Designing a minibinder against carbon monoxide dehydrogenase subunit G

The target was carbon monoxide dehydrogenase subunit G from Pseudomonadota: MDSKLSLDKTASVALNYDAVLADLEAIEPLISIFPKLESLNKLGPNTFEWKLKPIGAMGVSHAVHYAATYEVDKANGRLSFKAKEGVGNASLSGAFQFKPNGKQVDIEIEINGQLRDIKVPMLLKAATPGFIKTMFDGLVDRFIEKLGEKYGK

The starting design was a minibinder of 66 residues: MTFRERARNIVKEAIDILRRAKSPRDKRRIKAFIRSFIDIVRREFGEDIAEDLLEIFEKALREIAQ

Co-folded model of the target and the binder:
């Protein structure tokens, strides 16, 4: 089963903005803390291949595998990415945006695209898009939590 | 919408499918999905949310059994 994914998450977290910007420019230190990450391999300039551990419940699962090319806009605190076509079982694009806001940093995480070859029984097909979005929404919340742990203070 | 609210909606949608299921095999598969989802929520997102979901599910099972 194939499913579209569209997420736009915002949060404000007490972070060391300069530390975030340094890792944003390096790319891999920032993105490597994403939860459920099994492997992250550099394929070329600003291009990384992602494999996630399986996400799912009984009879519904997907282990994300895709690649994306990243673009750094350090002046605006933005790391954007575009799916590299023909890799794996997903095509995901979007951005991580960081903006200082007093003692906090405003975070926006946008992810858009498609998941392909989701394992789902016919009985649960209608509920699967909502379930997948909910699981990824939770992973993004965990990623934001991990940003707070790594860059806090 | 919070993760808790989304997770509650998933359980409620799966319960609606359970109420409409015709065969014992389909009912067992839907129940297994709901239990598996709650177990994942417990491991990944916390016991408190998982207990909330479990209460919703157990209430529905009692209503179906009557």
């Amino acid at each position: 089963m194939d499913s579209k994914l569209s997420l736009d998450k915002t949060a404000s977290v007490a972070l060391n903005y300069d530390a975030v910007l340094a890792d944003l420019e390096a790319i891999e230190p920032l993105i490597s803390i994403f939860p459920k990450l099994e492997s992250l391999n550099k394929l070329g300039p600003n291009t990384f291949e992602w494999k996630l551990k399986p996400i799912g419940a009984m009879g519904v699962s997907h282990a994300v595998h895709y690649a994306a090319t990243y673009e750094v806009d350090k002046a605006n605190g933005r790391l954007s990415f575009k799916a590299k076509e023909g890799v794996g079982n997903a095509s995901l694009s979007g951005a991580f945006q960081f903006k200082p806001n007093g003692k906090q940093v405003d975070i926006e995480i946008e992810i858009n695209g498609q998941l392909r070859d989701i394992k789902v029984p016919m009985l649960l097909k209608a509920a699967t898009p909502g379930f997948i979005k909910t699981m990824f929404d939770g992973l993004v919340d965990r990623f934001i939590e991990k940003l707070g742990e790594k860059y806090g203070k | 919408m919070t993760f808790r609210e989304r997770a509650r909606n998933i359980v409620k949608e799966a319960i609606d499918i359970l109420r409409r299921a015709k065969s014992p095999r389909d009912k067992r598969r839907i129940k297994a999905f709901i239990r598996s989802f709650i177990d994942i929520v417990r491991r990944e997102f916390g016991e408190d949310i998982a207990e909330d979901l479990l209460e919703i599910f157990e209430k529905a099972l009692r209503e179906i059994a009557q």

Every structure and binding outcome here is a computed prediction, not a measurement.

1. As a result of mutating Ile10 to Val, in the binder's first helix, a great deal of predicted affinity was gained. Isoleucine had rested against Gly130, Phe131 and Thr134 on a helical stretch of the target. Valine, one carbon smaller, kept Phe131 and Thr134 but no longer reached Gly130, while the binder's Ile40 found a new contact with the target's Met135. Trimming the side chain probably let the binder settle more closely against that helix. This candidate became the incumbent, the best design so far and the base for further mutation.

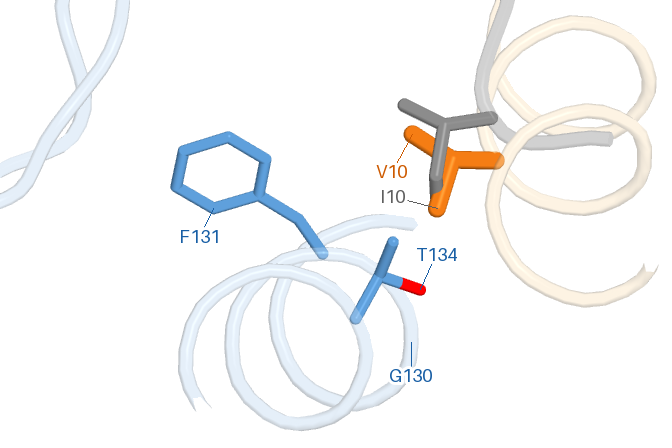
Ile10 to Val beside the target's Gly130, Phe131 and Thr134, with the old side chain in gray, the new one in orange and target residues in blue. Only one of the repeated predictions is pictured each time, with dashes for its possible hydrogen bonds; a bond that most other predictions lack is treated as absent in the text.

2. For Ala7 to Arg, also in the first helix, the model expected binding to fall sharply. Alanine had only grazed the target's Thr134, and with arginine the binder could not be placed reliably. There were thus no new contacts to interpret, although a long, charged side chain may simply have had too little room so near the target helix. Ala7 stayed.

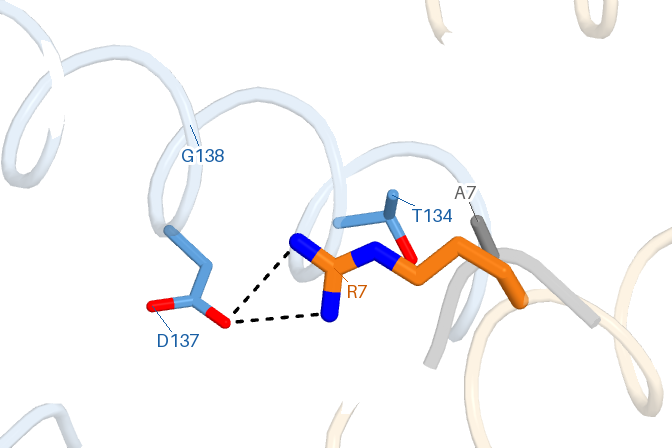
Ala7 to Arg, shown with the target's Thr134, Asp137 and Gly138.

3. The predicted effect of Ala32 to Leu on binding, judged against the incumbent, was neutral. From the binder's second helix, alanine lay against Met58 in a target loop, and leucine did the same. The larger side chain reached no new partner, which may be why its extra hydrophobic surface brought no benefit. The mutation was not kept.

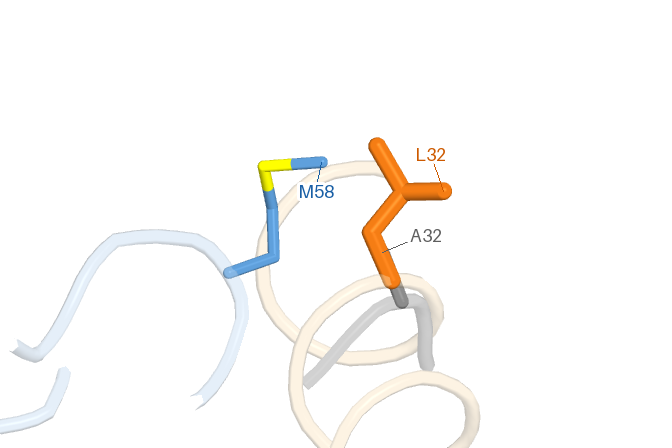
Ala32 to Leu, next to the target's Met58.

4. The bottom line on Phe33 to Val, in the second helix, was much poorer predicted binding. The aromatic ring had sat among the target's Ala57, Val60, Leu124 and Phe131, a hydrophobic patch assembled from strand, loop and helix. The valine candidate yielded no trustworthy bound arrangement. Valine is hydrophobic too, but it was presumably too short to span that patch, and Phe33 was retained.

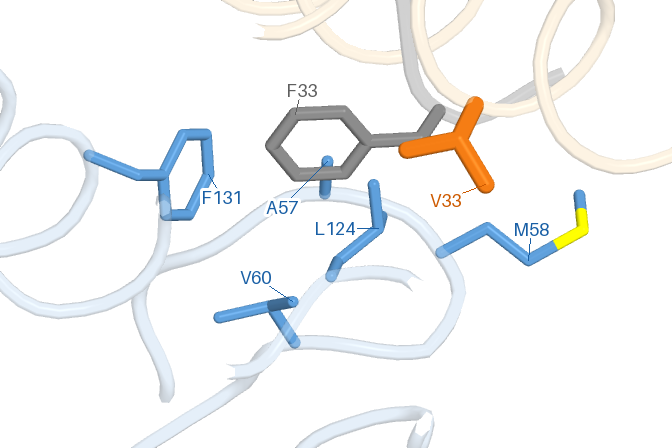
Phe33 to Val among the target's Ala57, Met58, Val60, Leu124 and Phe131.

5. As a result of changing Phe33 to Met, much of the modeled affinity was lost. Of the ring's partners on the target, methionine held only Leu124. Elsewhere the binder's Glu13 came against the target's Ala127, and the binder's Ser36 stopped packing against the target's Met58. Taken with the valine result, this suggested that the site needed the breadth and rigidity of a ring, which a slender, flexible chain could not supply. The incumbent stood.

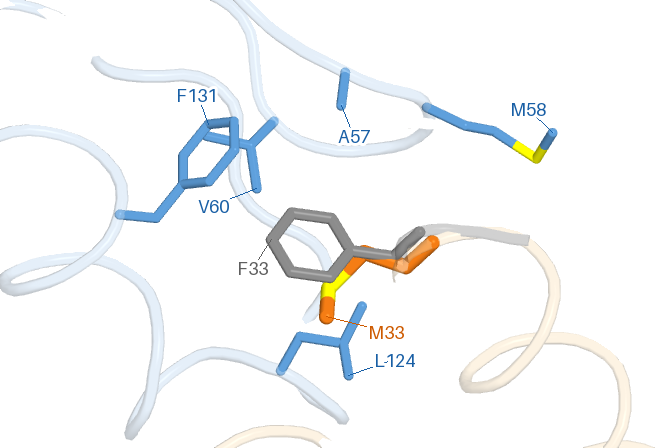
Phe33 to Met, with the target's Ala57, Met58, Val60, Leu124 and Phe131.

6. For Arg43 to Glu, in the second helix, binding was expected to hold. Neither side chain made a lasting contact with the target. Reversing a charge is a drastic chemical change, but here it apparently took place too far from any partner to matter. Arg43 was left in place.

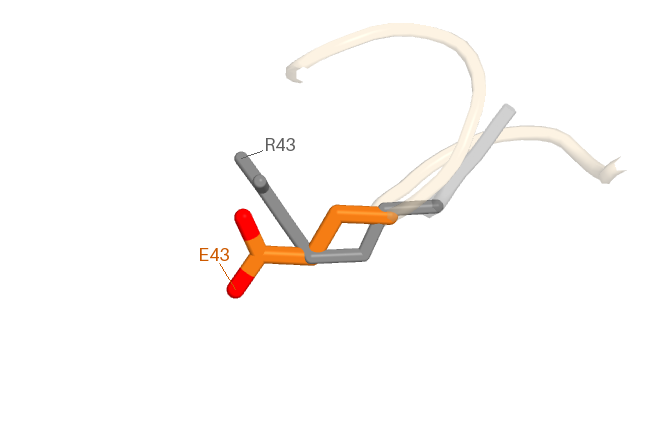
Arg43 to Glu, with no target residue near enough to be drawn.

7. The computed effect of Arg6 to Leu, in the first helix, was an improvement in binding over the incumbent. Arginine had lain along the target's Lys133, Thr134 and Asp137, forming a salt bridge with Asp137 but also bringing its positive charge close to that of Lys133. Leucine packed against the same residues, and its backbone made a hydrogen bond to Thr134. Relief from repulsion, together with that bond, plausibly outweighed the lost salt bridge, so an ion pair is best judged along with its neighbors. The new incumbent carried Leu6 and Val10.

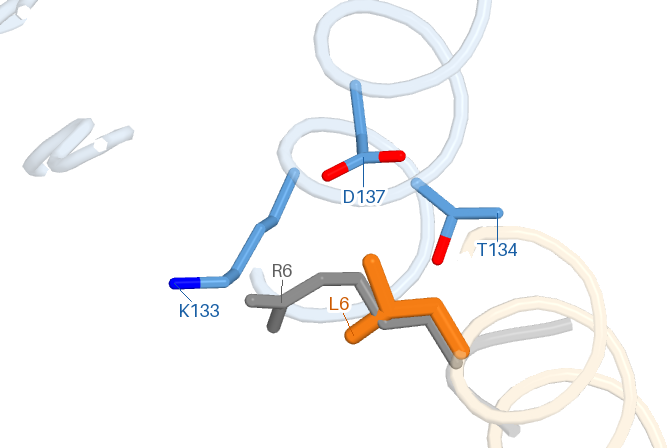
Arg6 to Leu alongside the target's Lys133, Thr134 and Asp137.

8. The verdict on Ile30 to Trp, in the second helix, was far poorer predicted binding. Isoleucine had touched only Leu123 in a target loop, whereas tryptophan also reached Leu124 and Ala127. The binder's Arg29 gained packing with the target's Leu123, and its Phe33 with the target's Met58 and Ala127. However, the binder's Leu6 lost its hydrogen bond to the target's Thr134, while Val10 and Phe33 parted from the target's Phe131 and Ala57, respectively. The bulky indole seemed to shift the binder toward the loop at the expense of more valuable contacts, and Ile30 was kept.

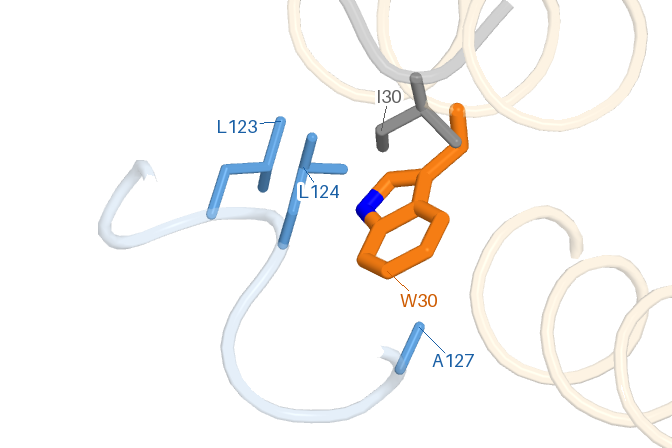
Ile30 to Trp, shown with the target's Leu123, Leu124 and Ala127.

9. As a result of Glu13 to Ala, in the first helix, predicted affinity was neither gained nor lost. Glutamate had brushed the target's Ala127 and Gly130, and alanine brushed only Ala127. Neither target residue offers a charged partner, so the carboxylate had probably contributed little. The incumbent was unchanged.

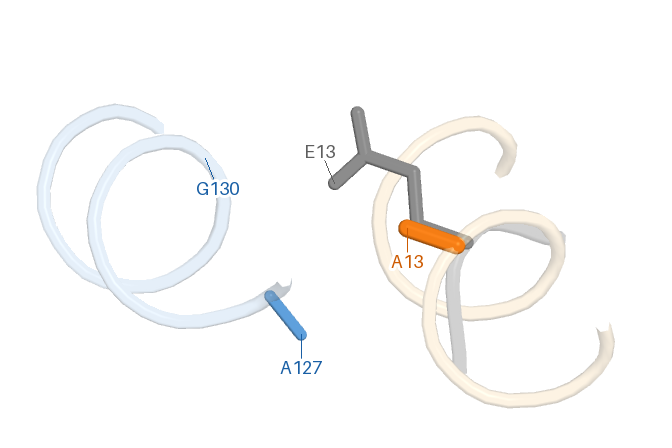
Glu13 to Ala near the target's Ala127 and Gly130.

10. For Ala32 to Leu, now tried on the incumbent carrying Leu6, the model expected binding to stay about level. Once again, either side chain met only the target's Met58. The change in the first helix had evidently created no use for more bulk at this spot on the second, and Ala32 remained.

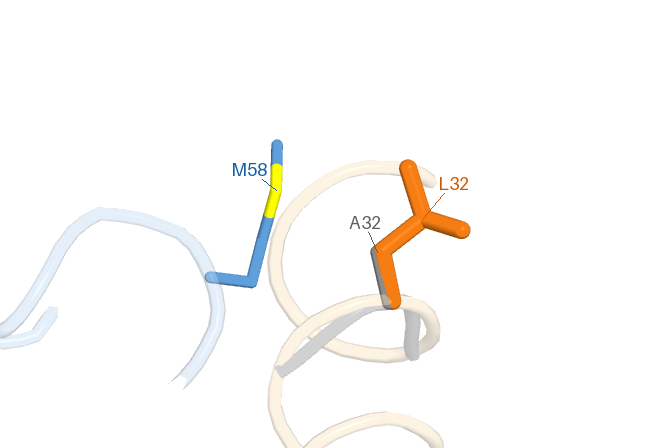
Ala32 to Leu, drawn with Met58 of the target.

11. The effect of Leu6 to Ser on modeled binding, judged against the incumbent, was a reduction. Serine preserved the backbone hydrogen bond and the packing with the target's Thr134, but fell short of Lys133 and Asp137. Since serine is also uncharged, removing arginine's charge was unlikely to be leucine's only merit, and its nonpolar reach along the target helix appeared to count as well. Leu6 was retained.

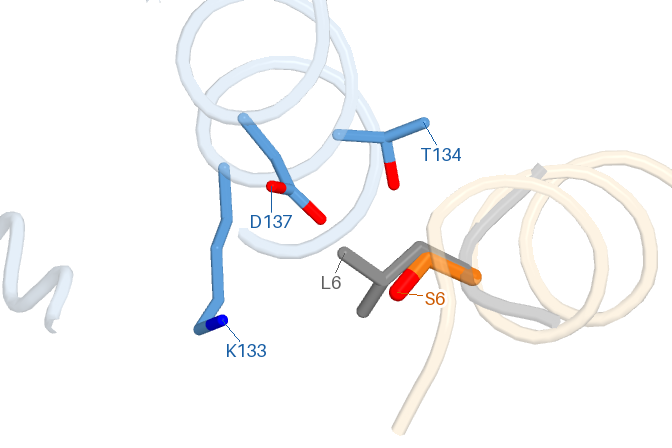
Leu6 to Ser beside the target's Lys133, Thr134 and Asp137.

12. The bottom line on Phe33 to Val, repeated with Leu6 present, was again much poorer predicted binding. Where phenylalanine had bridged the target's Ala57, Val60, Leu124 and Phe131, valine left the model without a dependable complex. The gain in the first helix apparently could not make up for underfilling this patch, and the candidate was dropped.

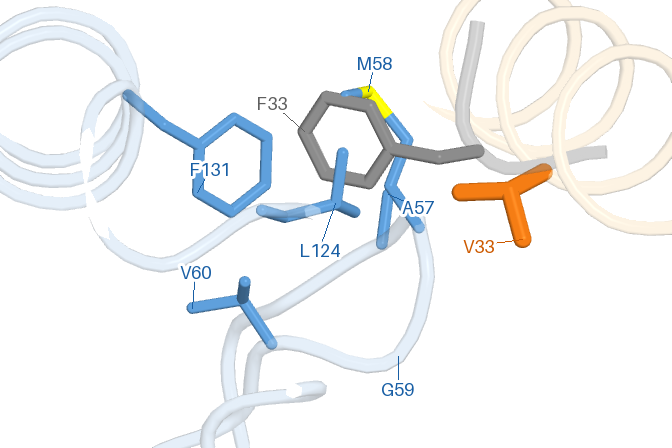
Phe33 to Val, with target residues including Ala57, Val60, Leu124 and Phe131.

13. With Asp16 changed to Ser, computed affinity showed neither a gain nor a loss. This first-helix position had no persistent partner on the target before or after. Like the binder's Arg43, it appeared to lie outside the working interface, where a change of charge had little to act on. The mutation was not carried forward.

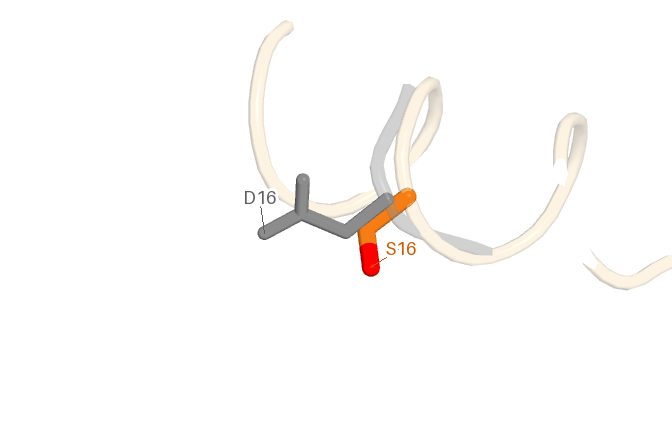
Asp16 to Ser, with no target residue close enough to appear.

14. For Phe3 to Gln, near the start of the first helix, binding was predicted to fall steeply. The ring had covered the target's Thr134 and Gly138. Because glycine lacks a side chain, it leaves a shallow hollow on a helix that a flat ring can occupy. The glutamine candidate's position on the target was too uncertain to analyze, but a flexible, polar amide was likely a poor substitute on such a surface. Phe3 stayed.

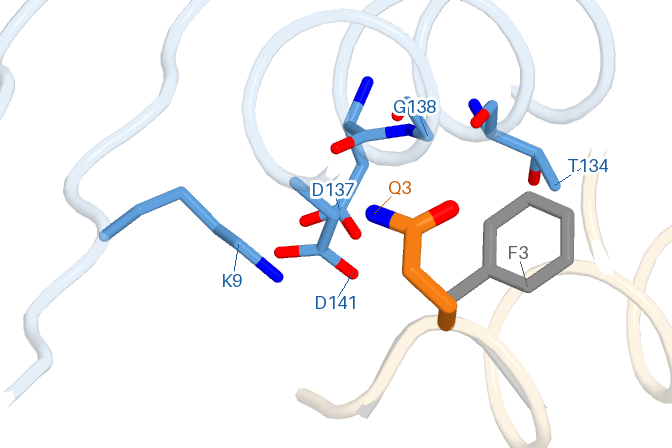
Phe3 to Gln, laid onto the incumbent's pose, with the target's Lys9, Thr134, Asp137, Gly138 and Asp141.

15. Judged against the incumbent, Ala7 to Gly had a neutral effect on predicted binding. Both residues made only glancing contact with the target's Thr134. Set beside the arginine result, this suggested that position 7 mainly needed to stay small, with the methyl group itself adding little. The incumbent kept its alanine.

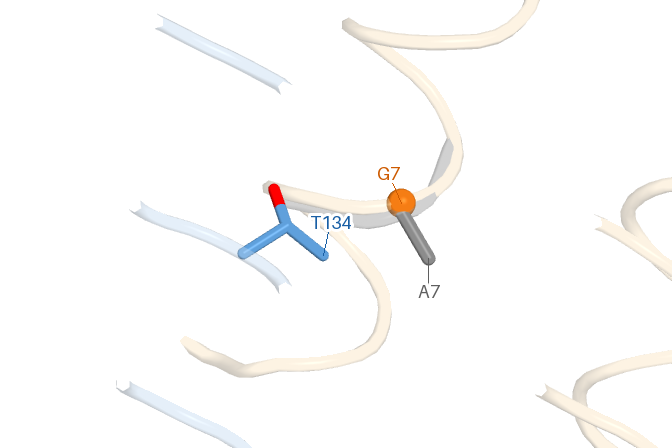
Ala7 to Gly next to the target's Thr134.

16. The verdict on Phe37 to Arg, in the second helix, was far weaker binding in the model. Phenylalanine had pressed against the target's Phe131, Thr134 and Met135, and no credible docking emerged with arginine. Burying a charge on this largely nonpolar surface would strip away its water without supplying a countercharge, a likely reason for the loss. Phe37 was kept.

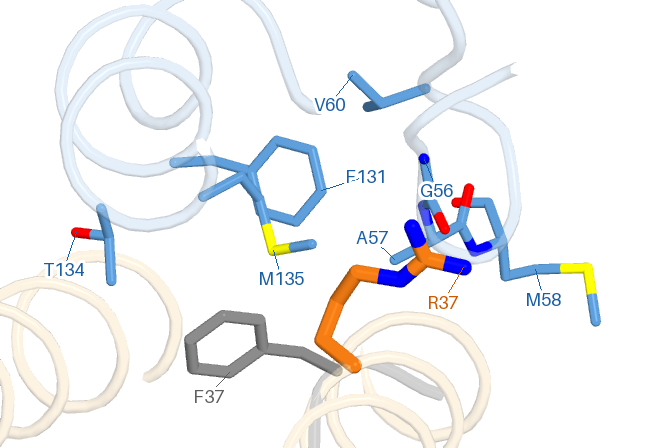
Phe37 to Arg, laid onto the incumbent's pose, with target residues including Phe131, Thr134 and Met135.

17. As a result of Arg29 to Tyr, in the second helix, predicted affinity was gained. Arginine had only skimmed the target's Pro121 and Leu123. Tyrosine nestled against the target loop residues Met58, Pro121, Leu123 and Leu124 and formed a hydrogen bond to the backbone of Met58. Nearby, the binder's Phe33 exchanged the target's Val60 for Met58, and the binder's Ser36 gave up both its contact with the target's Ala57 and its own hydrogen bond to the Met58 backbone. A ring tipped with a hydroxyl seemed to suit these hydrophobic loops well enough to repay those losses. This candidate became the incumbent.

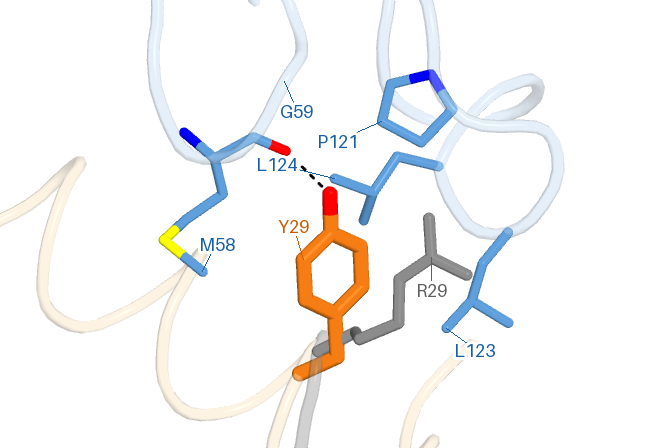
Arg29 to Tyr among the target's Met58, Gly59, Pro121, Leu123 and Leu124.

18. For Leu6 to Ile, the model expected binding to drop a long way. Isoleucine kept only the target's Lys133, losing the packing with Thr134 and Asp137 and the backbone hydrogen bond. The binder's Phe3, Glu13 and Ile17 picked up the target's Asp137, Ala126 and Leu123, respectively. Meanwhile its Val10 and Phe33 left the target's Thr134 and Ala57, and its Glu44 lost a salt bridge with the target's Lys36. Isoleucine matches leucine in size but branches closer to the backbone, and that difference in shape may have pushed the whole interface out of register. Leu6 remained.

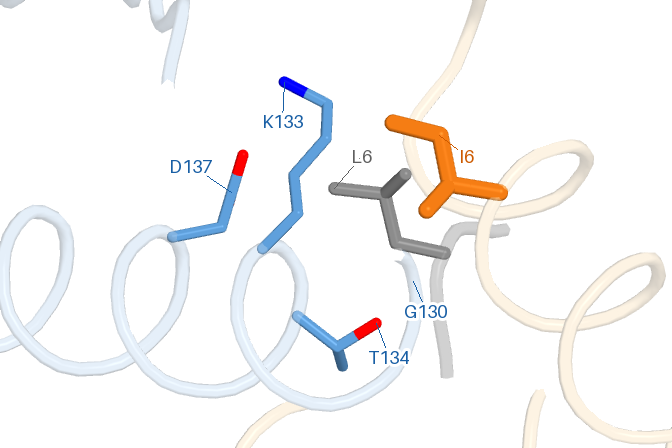
Leu6 to Ile beside the target's Gly130, Lys133, Thr134 and Asp137.

The best design overall combined Arg6 to Leu, Ile10 to Val and Arg29 to Tyr. Its interface was modeled with confidence, and it was predicted to bind far better than the starting design.

Its sequence was: MTFRELARNVVKEAIDILRRAKSPRDKRYIKAFIRSFIDIVRREFGEDIAEDLLEIFEKALREIAQ

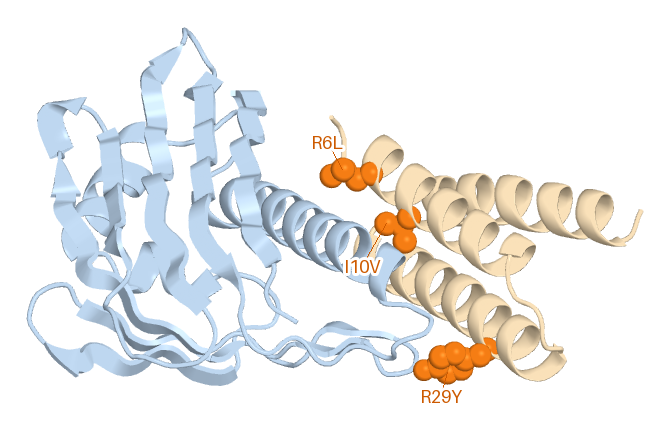
The whole final complex, with the target in pale blue, the binder in pale orange and the side chains that differ from the start as orange spheres.

Taken together, the predictions favored a largely hydrophobic binding face with closely fitted side chains. On the binder's first helix, that meant an aromatic ring at position 3 over the target's Thr134 and Gly138, leucine at position 6 along the target's Lys133, Thr134 and Asp137, a small residue at position 7, and a compact valine at position 10 against the target's Phe131 and Thr134.

On the second helix, they favored phenylalanines at positions 33 and 37 around the target's Phe131, and tyrosine at position 29 between the target loops bearing Met58 and Leu123. The binder's Asp26, Ile30, Ala32, Ile40 and Phe45 added packing, and its Glu44 paired with the target's Lys36, although of these only positions 30 and 32 were tested.

The mutations tried at binder positions 13, 16, 32 and 43 made little predicted difference. The changes to avoid, by these predictions, were replacing the rings at positions 3, 33 and 37 with the nonaromatic residues tried there, adding bulk at positions 7 and 30, and giving position 6 a side chain that was positively charged, too short or branched next to the backbone.